# Substitutions in a minibinder against a Simonsiella muelleri ABM domain-containing protein

Target, an ABM domain-containing protein from Simonsiella muelleri: MIGAVSDCSVPLENQAEFEKLMSDFIRYTRRQPGCIYYDFGRVAGNSTQYIVVQKWATEADLENYLADPEFRLKVMKIIKLAKDLLAVETFNLLI

Starting design, a 72-residue minibinder: MSFVEIAVEKARQLLELYPTTDDPRFKKYYLDLARDFLNEVRANRAELTNPAAIKIFNRAQRTYRKYFREMQ

Folding the sequences together gives this model.
């Protein structure tokens, strides 16, 4: 099982649209093969910071998801609303 | 900021993330998205008139080609 965490900053004026697009994106992602968990939230104590947490059954499932053209089209629209992008951290789930 | 300048900035940010990981899946992910934004800029090149943004775009194209060759 593989986990991934990422974050971004989203200006206040873009947050309503960002959350709307993320809702559609999460509904799409949760139907993809091997997606166990996908959700996001605003970071407590930081009004512009969002964190995304995800869990995939296998590394191949994650790789196939990242290669999906529909995923890339959706992500492009979403990240245009963010000010900054941060690196995705991946980790093996030990339990 | 114009839509084409946003695309230039996203390409720059994604290319900046490429060397921050050793995971080839995420190296490829950052390159693929950067390419897509650079293609969007090229398709709308007439809209890119800010000299500073043009300089960033030209550098981003060179950086993309360097990383693309590295991934081969």
């Amino acid at each position: 099982m593989i986990g991934a965490v990422s974050d971004c900053s989203v200006p206040l004026e873009n947050q309503a649209e960002f959350e709307k697009l993320m809702s559609d994106f999460i509904r799409y992602t949760r139907r993809q093969p091997g997606c166990i968990y996908y959700d996001f939230g605003r970071v407590a104590g930081n009004s512009t910071q969002y964190i995304v947490v995800q869990k995939w059954a296998t590394e191949a499932d994650l790789e196939n998801y990242l290669a999906d053209p529909e995923f890339r089209l959706k992500v492009m629209k979403i990240i245009k609303l963010a000010k900054d992008l941060l690196a995705v951290e991946t980790f093996n789930l030990l339990i | 900021m114009s839509f084409v300048e946003i695309a230039v900035e996203k390409a720059r940010q994604l290319l900046e993330l490429y060397p921050t990981t050793d995971d080839p899946r995420f190296k490829k992910y950052y390159l693929d998205l950067a390419r897509d934004f650079l293609n969007e800029v090229r398709a709308n090149r007439a809209e890119l008139t800010n000299p500073a943004a043009i300089k960033i775009f030209n550098r981003a194209q060179r950086t993309y080609r360097k990383y693309f060759r590295e991934m081969q």

The site combines a helical surface of the target, including Leu66, Phe71, Arg72, Met76, Ile79 and Lys80, with the loop from Ala82 to Val88 and the strand residue Thr90. The binder's first helix lies along the loop, and its second mainly faces the helical surface.

All structures and outcomes here are computed predictions about the interface, not measurements. Each trial alters the parent sequence, meaning the best design so far.

## Trial 1: Q13E

Problem: Does Q13E leave predicted binding better or worse than in the parent sequence?

Solution: Worse. Gln13, in the binder's first helix, hydrogen-bonds to the backbone of target Lys83, whereas Glu13 only grazes the loop. Glutamate is similar in shape but cannot donate a hydrogen bond, which may explain the loss. The parent sequence stays.

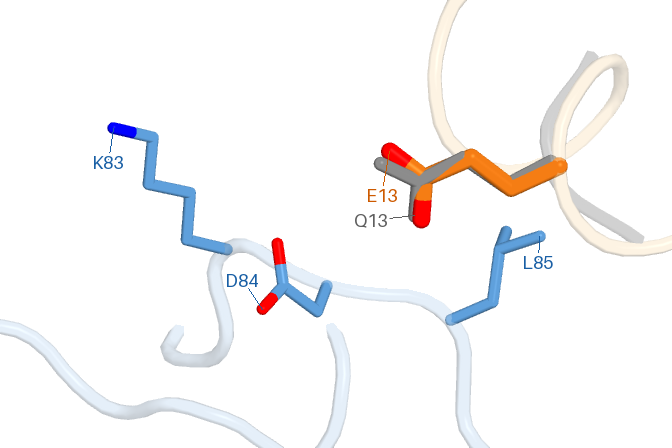
Q13E beside target Lys83, Asp84 and Leu85, with the old side chain gray, the new one orange and target residues blue. In every panel, a dashed line is a polar contact in that particular model; the text goes by what most predictions agree on, which may be fewer bonds.

## Trial 2: F26D/E40M

Problem: Suppose F26D/E40M is swapped in. Is that a predicted upgrade?

Solution: No, a large downgrade, and the pair is dropped. In the binder's second helix, Phe26 rests against target Leu62, Leu66, Val88 and Thr90, while Glu40 forms a salt bridge with target Lys80. The variant has no reliable pose. Placing a charge on a nonpolar patch and removing a charge pair could both hurt.

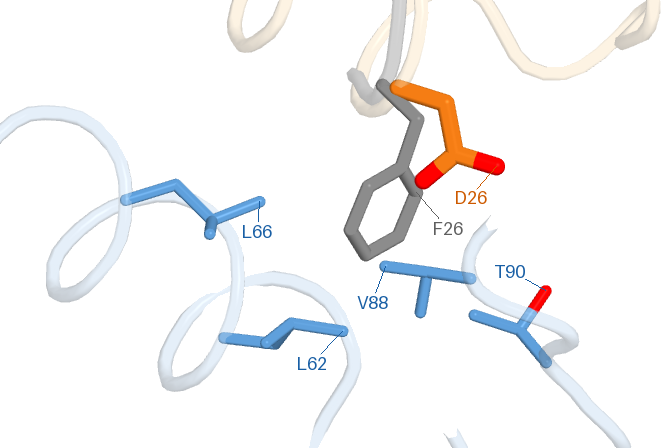
F26D, laid onto the parent's pose, with target Leu62, Leu66, Val88 and Thr90.

## Trial 3: K10M/F37Y

Problem: Would K10M/F37Y be a step backward?

Solution: Yes, predicted binding worsens sharply, so neither is kept. Binder Lys10, in the first helix, hydrogen-bonds to the backbone of target Ile79, Ala82 and Lys83. Binder Phe37, in the second, covers target Met76, Ile79 and Lys80. The variant cannot be placed with confidence, but methionine lacks lysine's donor group and tyrosine brings a hydroxyl to a largely nonpolar contact.

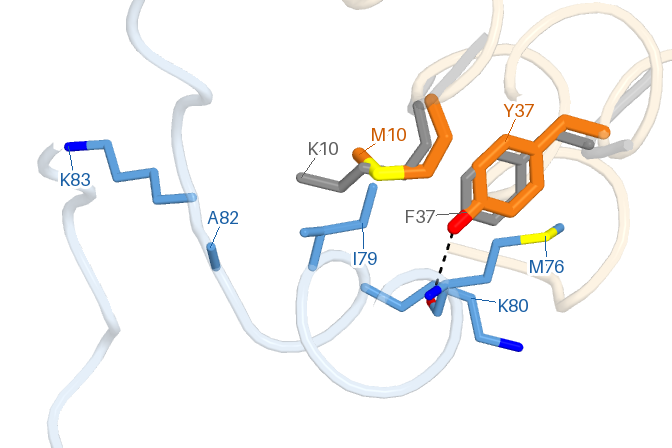
K10M/F37Y with target Met76, Ile79, Lys80, Ala82 and Lys83.

## Trial 4: I6E/D36K

Problem: Is binding expected to be better or worse with I6E/D36K?

Solution: Far worse, and the parent sequence stands. Ile6, in the binder's first helix, leans on target Lys80. Asp36, in its second, pairs with target Arg72 and touches Met76. No trustworthy pose emerges. Lys36 might repel Arg72, although Glu6 could also contribute by replacing a nonpolar contact.

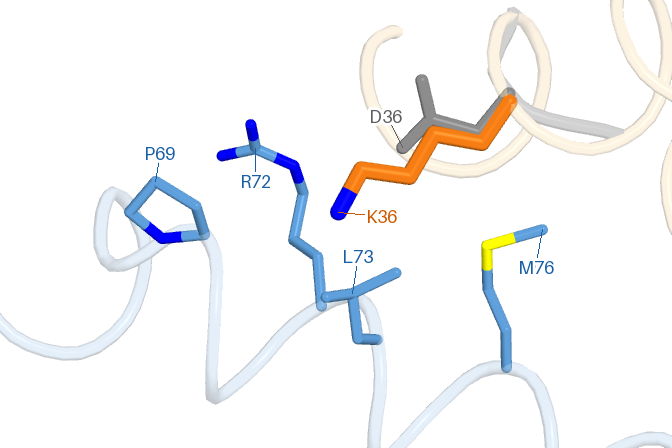
D36K, laid onto the parent's pose, with target Pro69, Arg72, Leu73 and Met76.

## Trial 5: K10Y/L17W

Problem: Would swapping in K10Y/L17W upgrade predicted binding?

Solution: No, it is a severe downgrade and is discarded. In the parent, binder Lys10 bonds to the target backbone, and binder Leu17, further along the helix, lies against target Leu85, Leu86 and Ala87. The variant's placement is uncertain. Two bulky rings may be hard to fit along this loop.

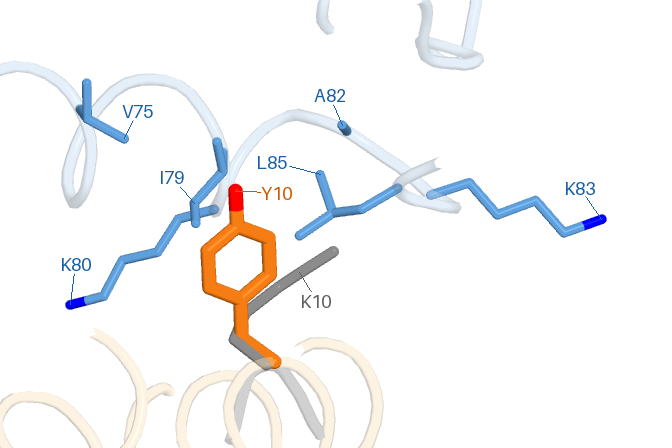
K10Y, laid onto the parent's pose, with target Val75, Ile79, Lys80, Ala82, Lys83 and Leu85.

## Trial 6: D36S/F37Y

Problem: Would D36S/F37Y set the binder back?

Solution: Yes, predicted binding worsens, and the parent sequence is retained. Binder Ser36 still touches target Met76 but loses aspartate's salt bridge to Arg72. Binder Tyr37 keeps phenylalanine's packing and adds a hydrogen bond to the Met76 backbone. An extra bond does not guarantee a gain, though either substitution could carry the cost.

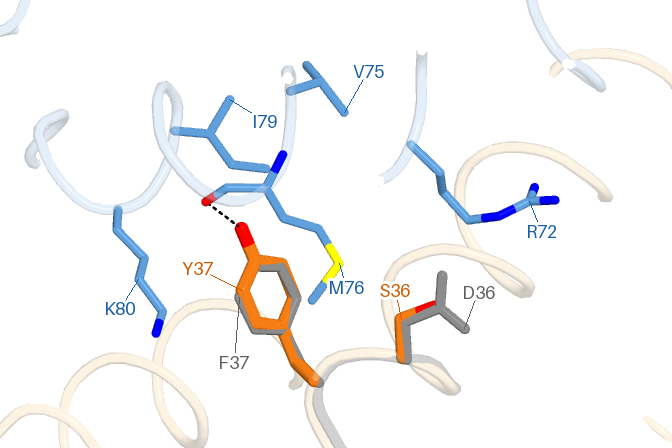
D36S/F37Y with target Arg72, Val75, Met76, Ile79 and Lys80.

## Trial 7: F3E/A7S

Problem: Does F3E/A7S make predicted binding better or worse?

Solution: Better, and both enter the parent sequence. Neither Phe3 nor Ala7, early in the binder's first helix, has a lasting target contact. Glu3 now forms a salt bridge with target Lys80, and Ser7 brushes the same residue. Polar groups plausibly suit this lysine's surroundings, but the pair shares the credit.

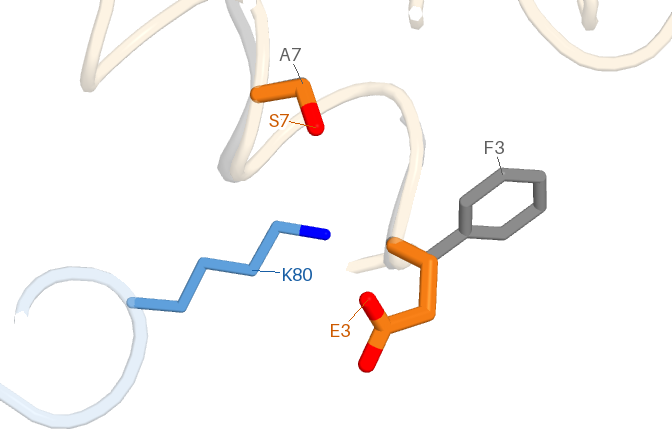
F3E/A7S beside target Lys80.

## Trial 8: E9D/T21S

Problem: Suppose the binder takes E9D/T21S. Is that an upgrade?

Solution: Yes, a predicted upgrade, and both are carried forward. Binder Glu9, in the first helix, has no steady contact, and Asp9 only skims target Lys83. The binder's loop position 21 makes no steady contact as either residue. Binder Gln13, however, gains packing and a backbone hydrogen bond with target Leu85, suggesting an indirect benefit.

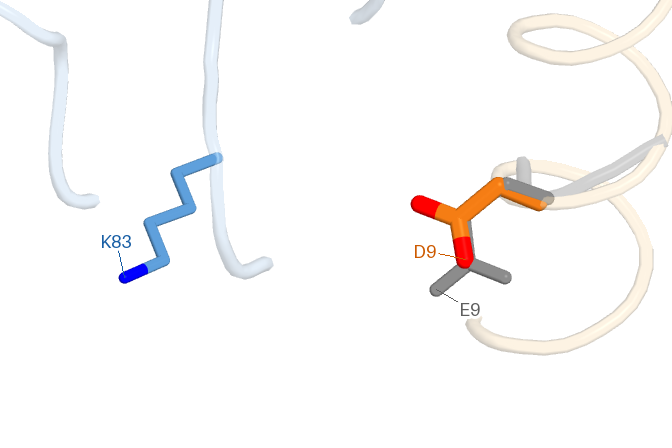
E9D beside target Lys83.

## Trial 9: K10Q/Q13N

Problem: Would K10Q/Q13N be a move in the losing direction?

Solution: Yes, predicted binding falls steeply, so the pair is left behind. Binder Gln10 keeps backbone bonds to target Ile79 and Ala82 but loses the Lys83 bond and lysine's packing. Binder Asn13 lets go of the loop, and binder Leu14 shifts from target Leu85 to Ile79. Both replacements can donate hydrogen bonds but are shorter, so reach probably matters.

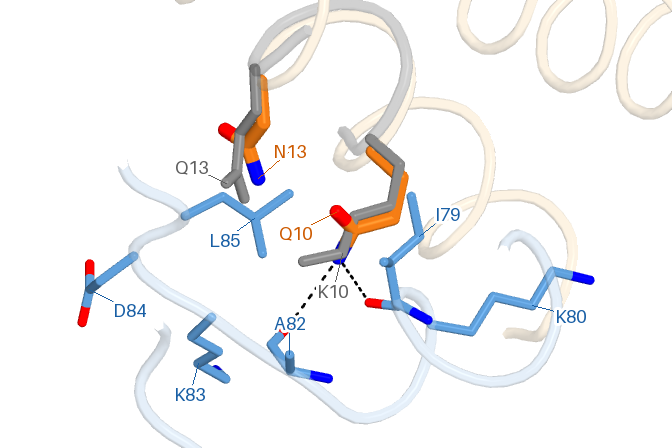
K10Q/Q13N with target Ile79, Lys80 and loop residues Ala82 to Leu85.

## Trial 10: F37W

Problem: With F37W, is modelled binding better or worse than the parent's?

Solution: Far worse, and Phe37 stays. Binder Trp37 contacts the same target residues, Met76, Ile79 and Lys80, but binder Glu40 loses its salt bridge to Lys80. The larger ring may disturb its neighbors, though the contacts alone do not explain so large a drop.

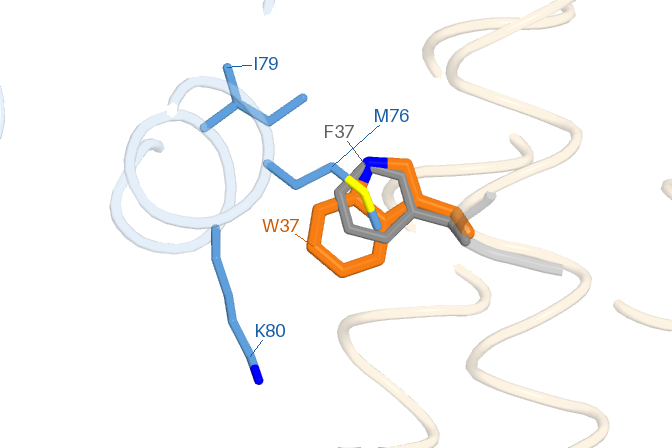
F37W against target Met76, Ile79 and Lys80.

## Trial 11: Y29V

Problem: If Y29V is swapped in, is binding expected to improve?

Solution: Yes, an upgrade, and it joins the parent sequence. Val29, in the binder's second helix, meets target Leu66 and Phe71 just as tyrosine does. Binder Leu14 and Asp23 gain packing on target Ile79 and Thr90, respectively, while binder Arg25 and Phe26 lose packing on target Glu59 and Leu62. The smaller side chain may let the binder settle more favorably.

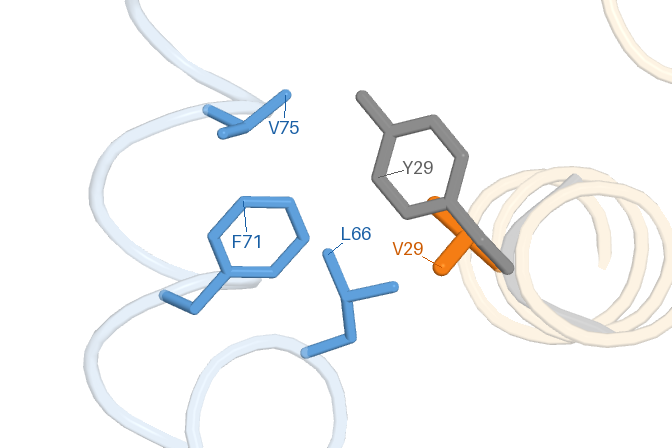
Y29V with target Leu66, Phe71 and Val75.

## Trial 12: F37S/E40N

Problem: Would F37S/E40N be a step backward for this binder?

Solution: Yes, predicted binding worsens, and neither is adopted. Binder Ser37 scarcely reaches target Met76, giving up phenylalanine's coverage of Ile79 and Lys80. Binder Asn40 loses glutamate's Lys80 salt bridge and Met76 contact. Packing on Met76 also passes from binder Asp36 to Leu33. Lost nonpolar coverage and lost charge pairing may both count.

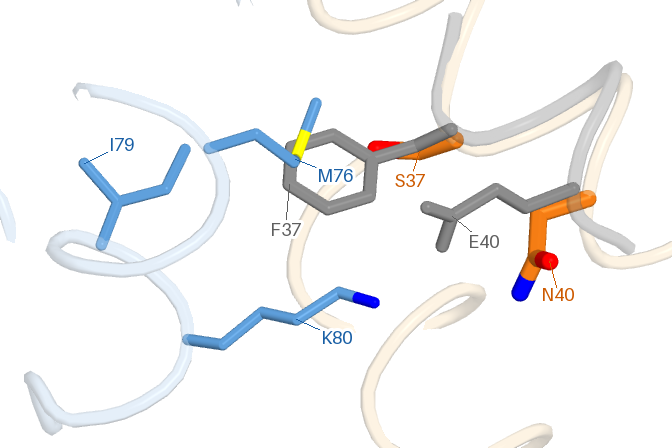
F37S/E40N with target Met76, Ile79 and Lys80.

## Trial 13: E3I

Problem: Does E3I leave the binder better or worse off?

Solution: Neither; predicted binding looks about equal, so Glu3 remains. Binder Ile3 has no lasting contact, and the salt bridge to target Lys80 disappears. That bridge therefore seems dispensable, which cautions against crediting it for the gain from F3E/A7S.

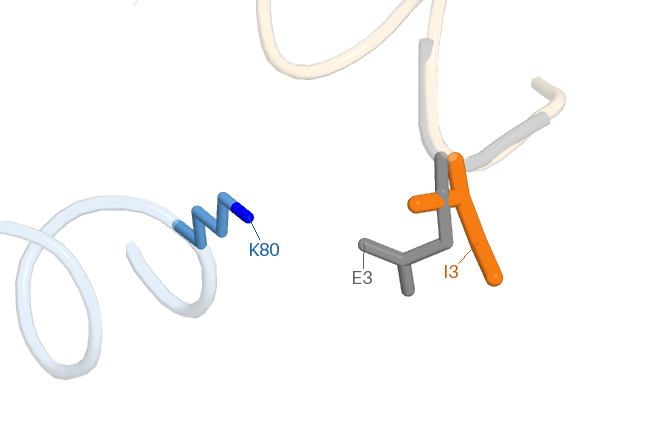
E3I beside target Lys80.

## Trial 14: K10E/Q13K

Problem: Suppose K10E/Q13K goes in. Is that an upgrade for binding?

Solution: No, a predicted downgrade, leaving the parent sequence unchanged. Binder Glu10 rests on target Lys80 without lysine's backbone bonds. Binder Lys13 only grazes target Ala82 and Lys83, losing glutamine's bonds, and binder Leu14 leaves target Leu85. Moving the positive charge one turn along the helix apparently cannot replace well-placed donors.

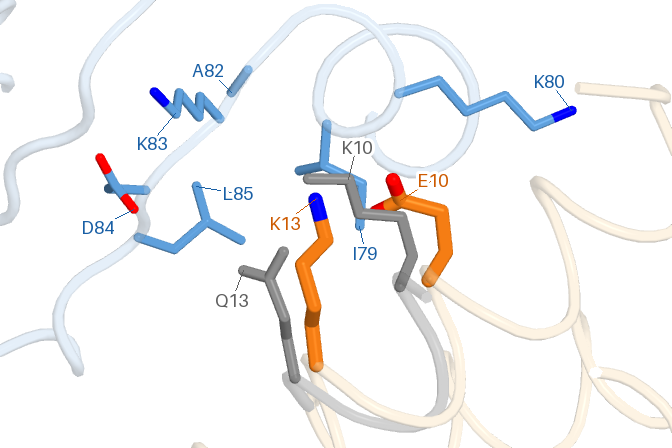
K10E/Q13K with target Ile79, Lys80 and loop residues Ala82 to Leu85.

## Trial 15: F26W/V29P

Problem: Would F26W/V29P be a setback?

Solution: Yes, modelled binding worsens, and both are set aside. Binder Trp26 keeps phenylalanine's contacts with target Leu66, Val88 and Thr90. Binder Pro29 holds target Leu66 but loses Phe71, and binder Arg25 shifts its packing from target Leu62 to Glu59. Proline may strain the helix, though the bulkier ring could also be responsible.

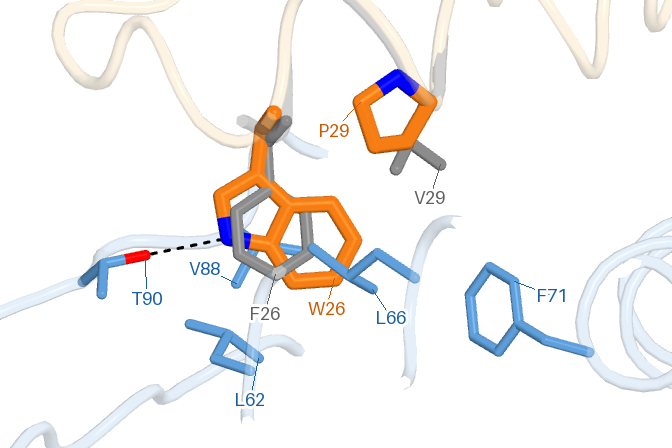
F26W/V29P with target Leu62, Leu66, Phe71, Val88 and Thr90.

## Trial 16: S7Y/L17F

Problem: Is predicted binding better or worse after S7Y/L17F?

Solution: Worse, so the parent sequence holds. Binder Phe17 keeps leucine's contacts with target Leu85, Leu86 and Ala87. Binder Tyr7 presses on target Lys80, which serine only brushes, while Lys80 loses binder Ile6 and its bridge to binder Glu40. Binder Lys10 also loses its bond to target Ile79. Crowding around Lys80 is a possible cause.

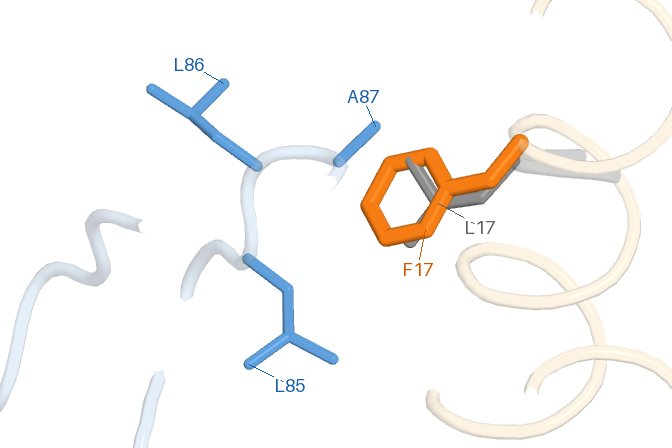
L17F against target Leu85, Leu86 and Ala87.

## Trial 17: K10M/F37I

Problem: Would bringing in K10M/F37I count as an upgrade?

Solution: No, it is a large predicted downgrade and is not kept. Binder Met10 packs against target Ile79 and Leu85 without lysine's backbone bonds, and binder Ile37 retains only target Met76. Target Lys80 also loses binder Glu3 and Ile6. Binder Gln13 moves its bond from target Lys83 to Asp84, and binder Asp32 pairs with target Arg72, but these new contacts seem insufficient to compensate.

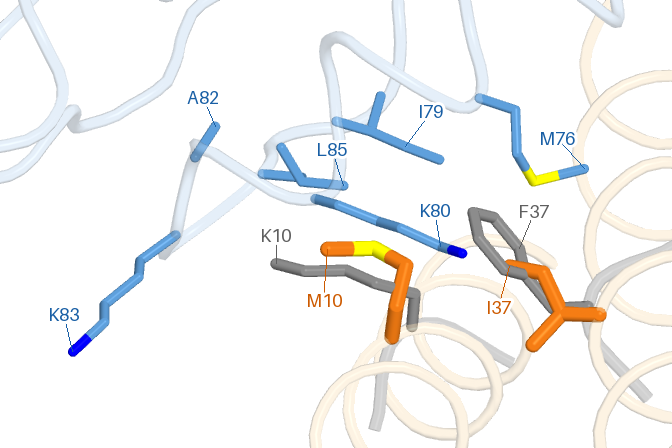
K10M/F37I with target Met76, Ile79, Lys80, Ala82, Lys83 and Leu85.

## Trial 18: L33F/D36I

Problem: Would L33F/D36I take the binder a step back?

Solution: Yes, predicted binding worsens, and the parent sequence stays. In the binder's second helix, Phe33 extends leucine's contacts with target Arg72 and Val75 to Phe71 and Met76. Binder Ile36 touches Arg72 and Met76 but cannot form aspartate's salt bridge. Binder Gln13 and Leu14 lose packing on target Leu85. The broader nonpolar contact apparently does not offset these losses.

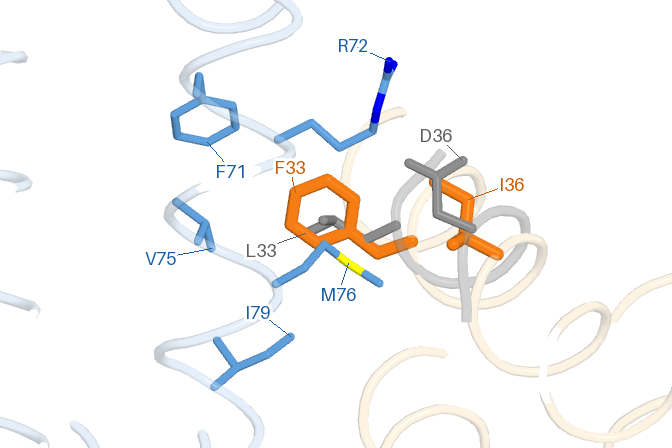
L33F/D36I with target Phe71, Arg72, Val75, Met76 and Ile79.

## The final design

The best design carries F3E/A7S/E9D/T21S/Y29V. It is predicted to bind far better than the starting design, with a confidently modelled interface.

Final sequence: MSEVEISVDKARQLLELYPTSDDPRFKKVYLDLARDFLNEVRANRAELTNPAAIKIFNRAQRTYRKYFREMQ

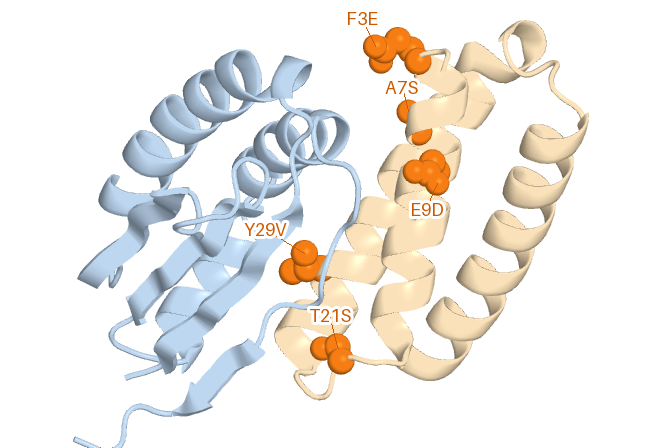
The whole final complex, with the target pale blue, the binder pale orange and side chains that differ from the start as orange spheres.

## What this target wants from a binder

Along the target's loop, the predictions favor long hydrogen-bond donors, binder Lys10 and Gln13, reaching the backbone from Ile79 to Leu85. Binder Leu14 and Leu17 supply nonpolar packing alongside them, and binder Tyr30 bonds to the target's Val88 backbone. Lys10 is only ever replaced together with another residue, but every such variant fares worse.

On the helical surface, the predictions favor nonpolar side chains of matched size: binder Phe26 against target Leu66 and Val88, compact Val29 against Leu66 and Phe71, Leu33 against Val75, and Phe37 over Met76, Ile79 and Lys80. Acidic binder Asp36 and Glu40 complement target Arg72 and Lys80, while binder Arg25 pairs with target Glu59. Binder position 3 accepts glutamate or isoleucine about equally.

The clearest substitutions to avoid in the binder are glutamate at 13 and tryptophan at 37, each predicted to hurt on its own. Paired trials also argue, less directly, against shortening the loop-facing donors, removing the acid at 36, placing a charge at 26 or proline at 29, and adding bulky rings along the first helix.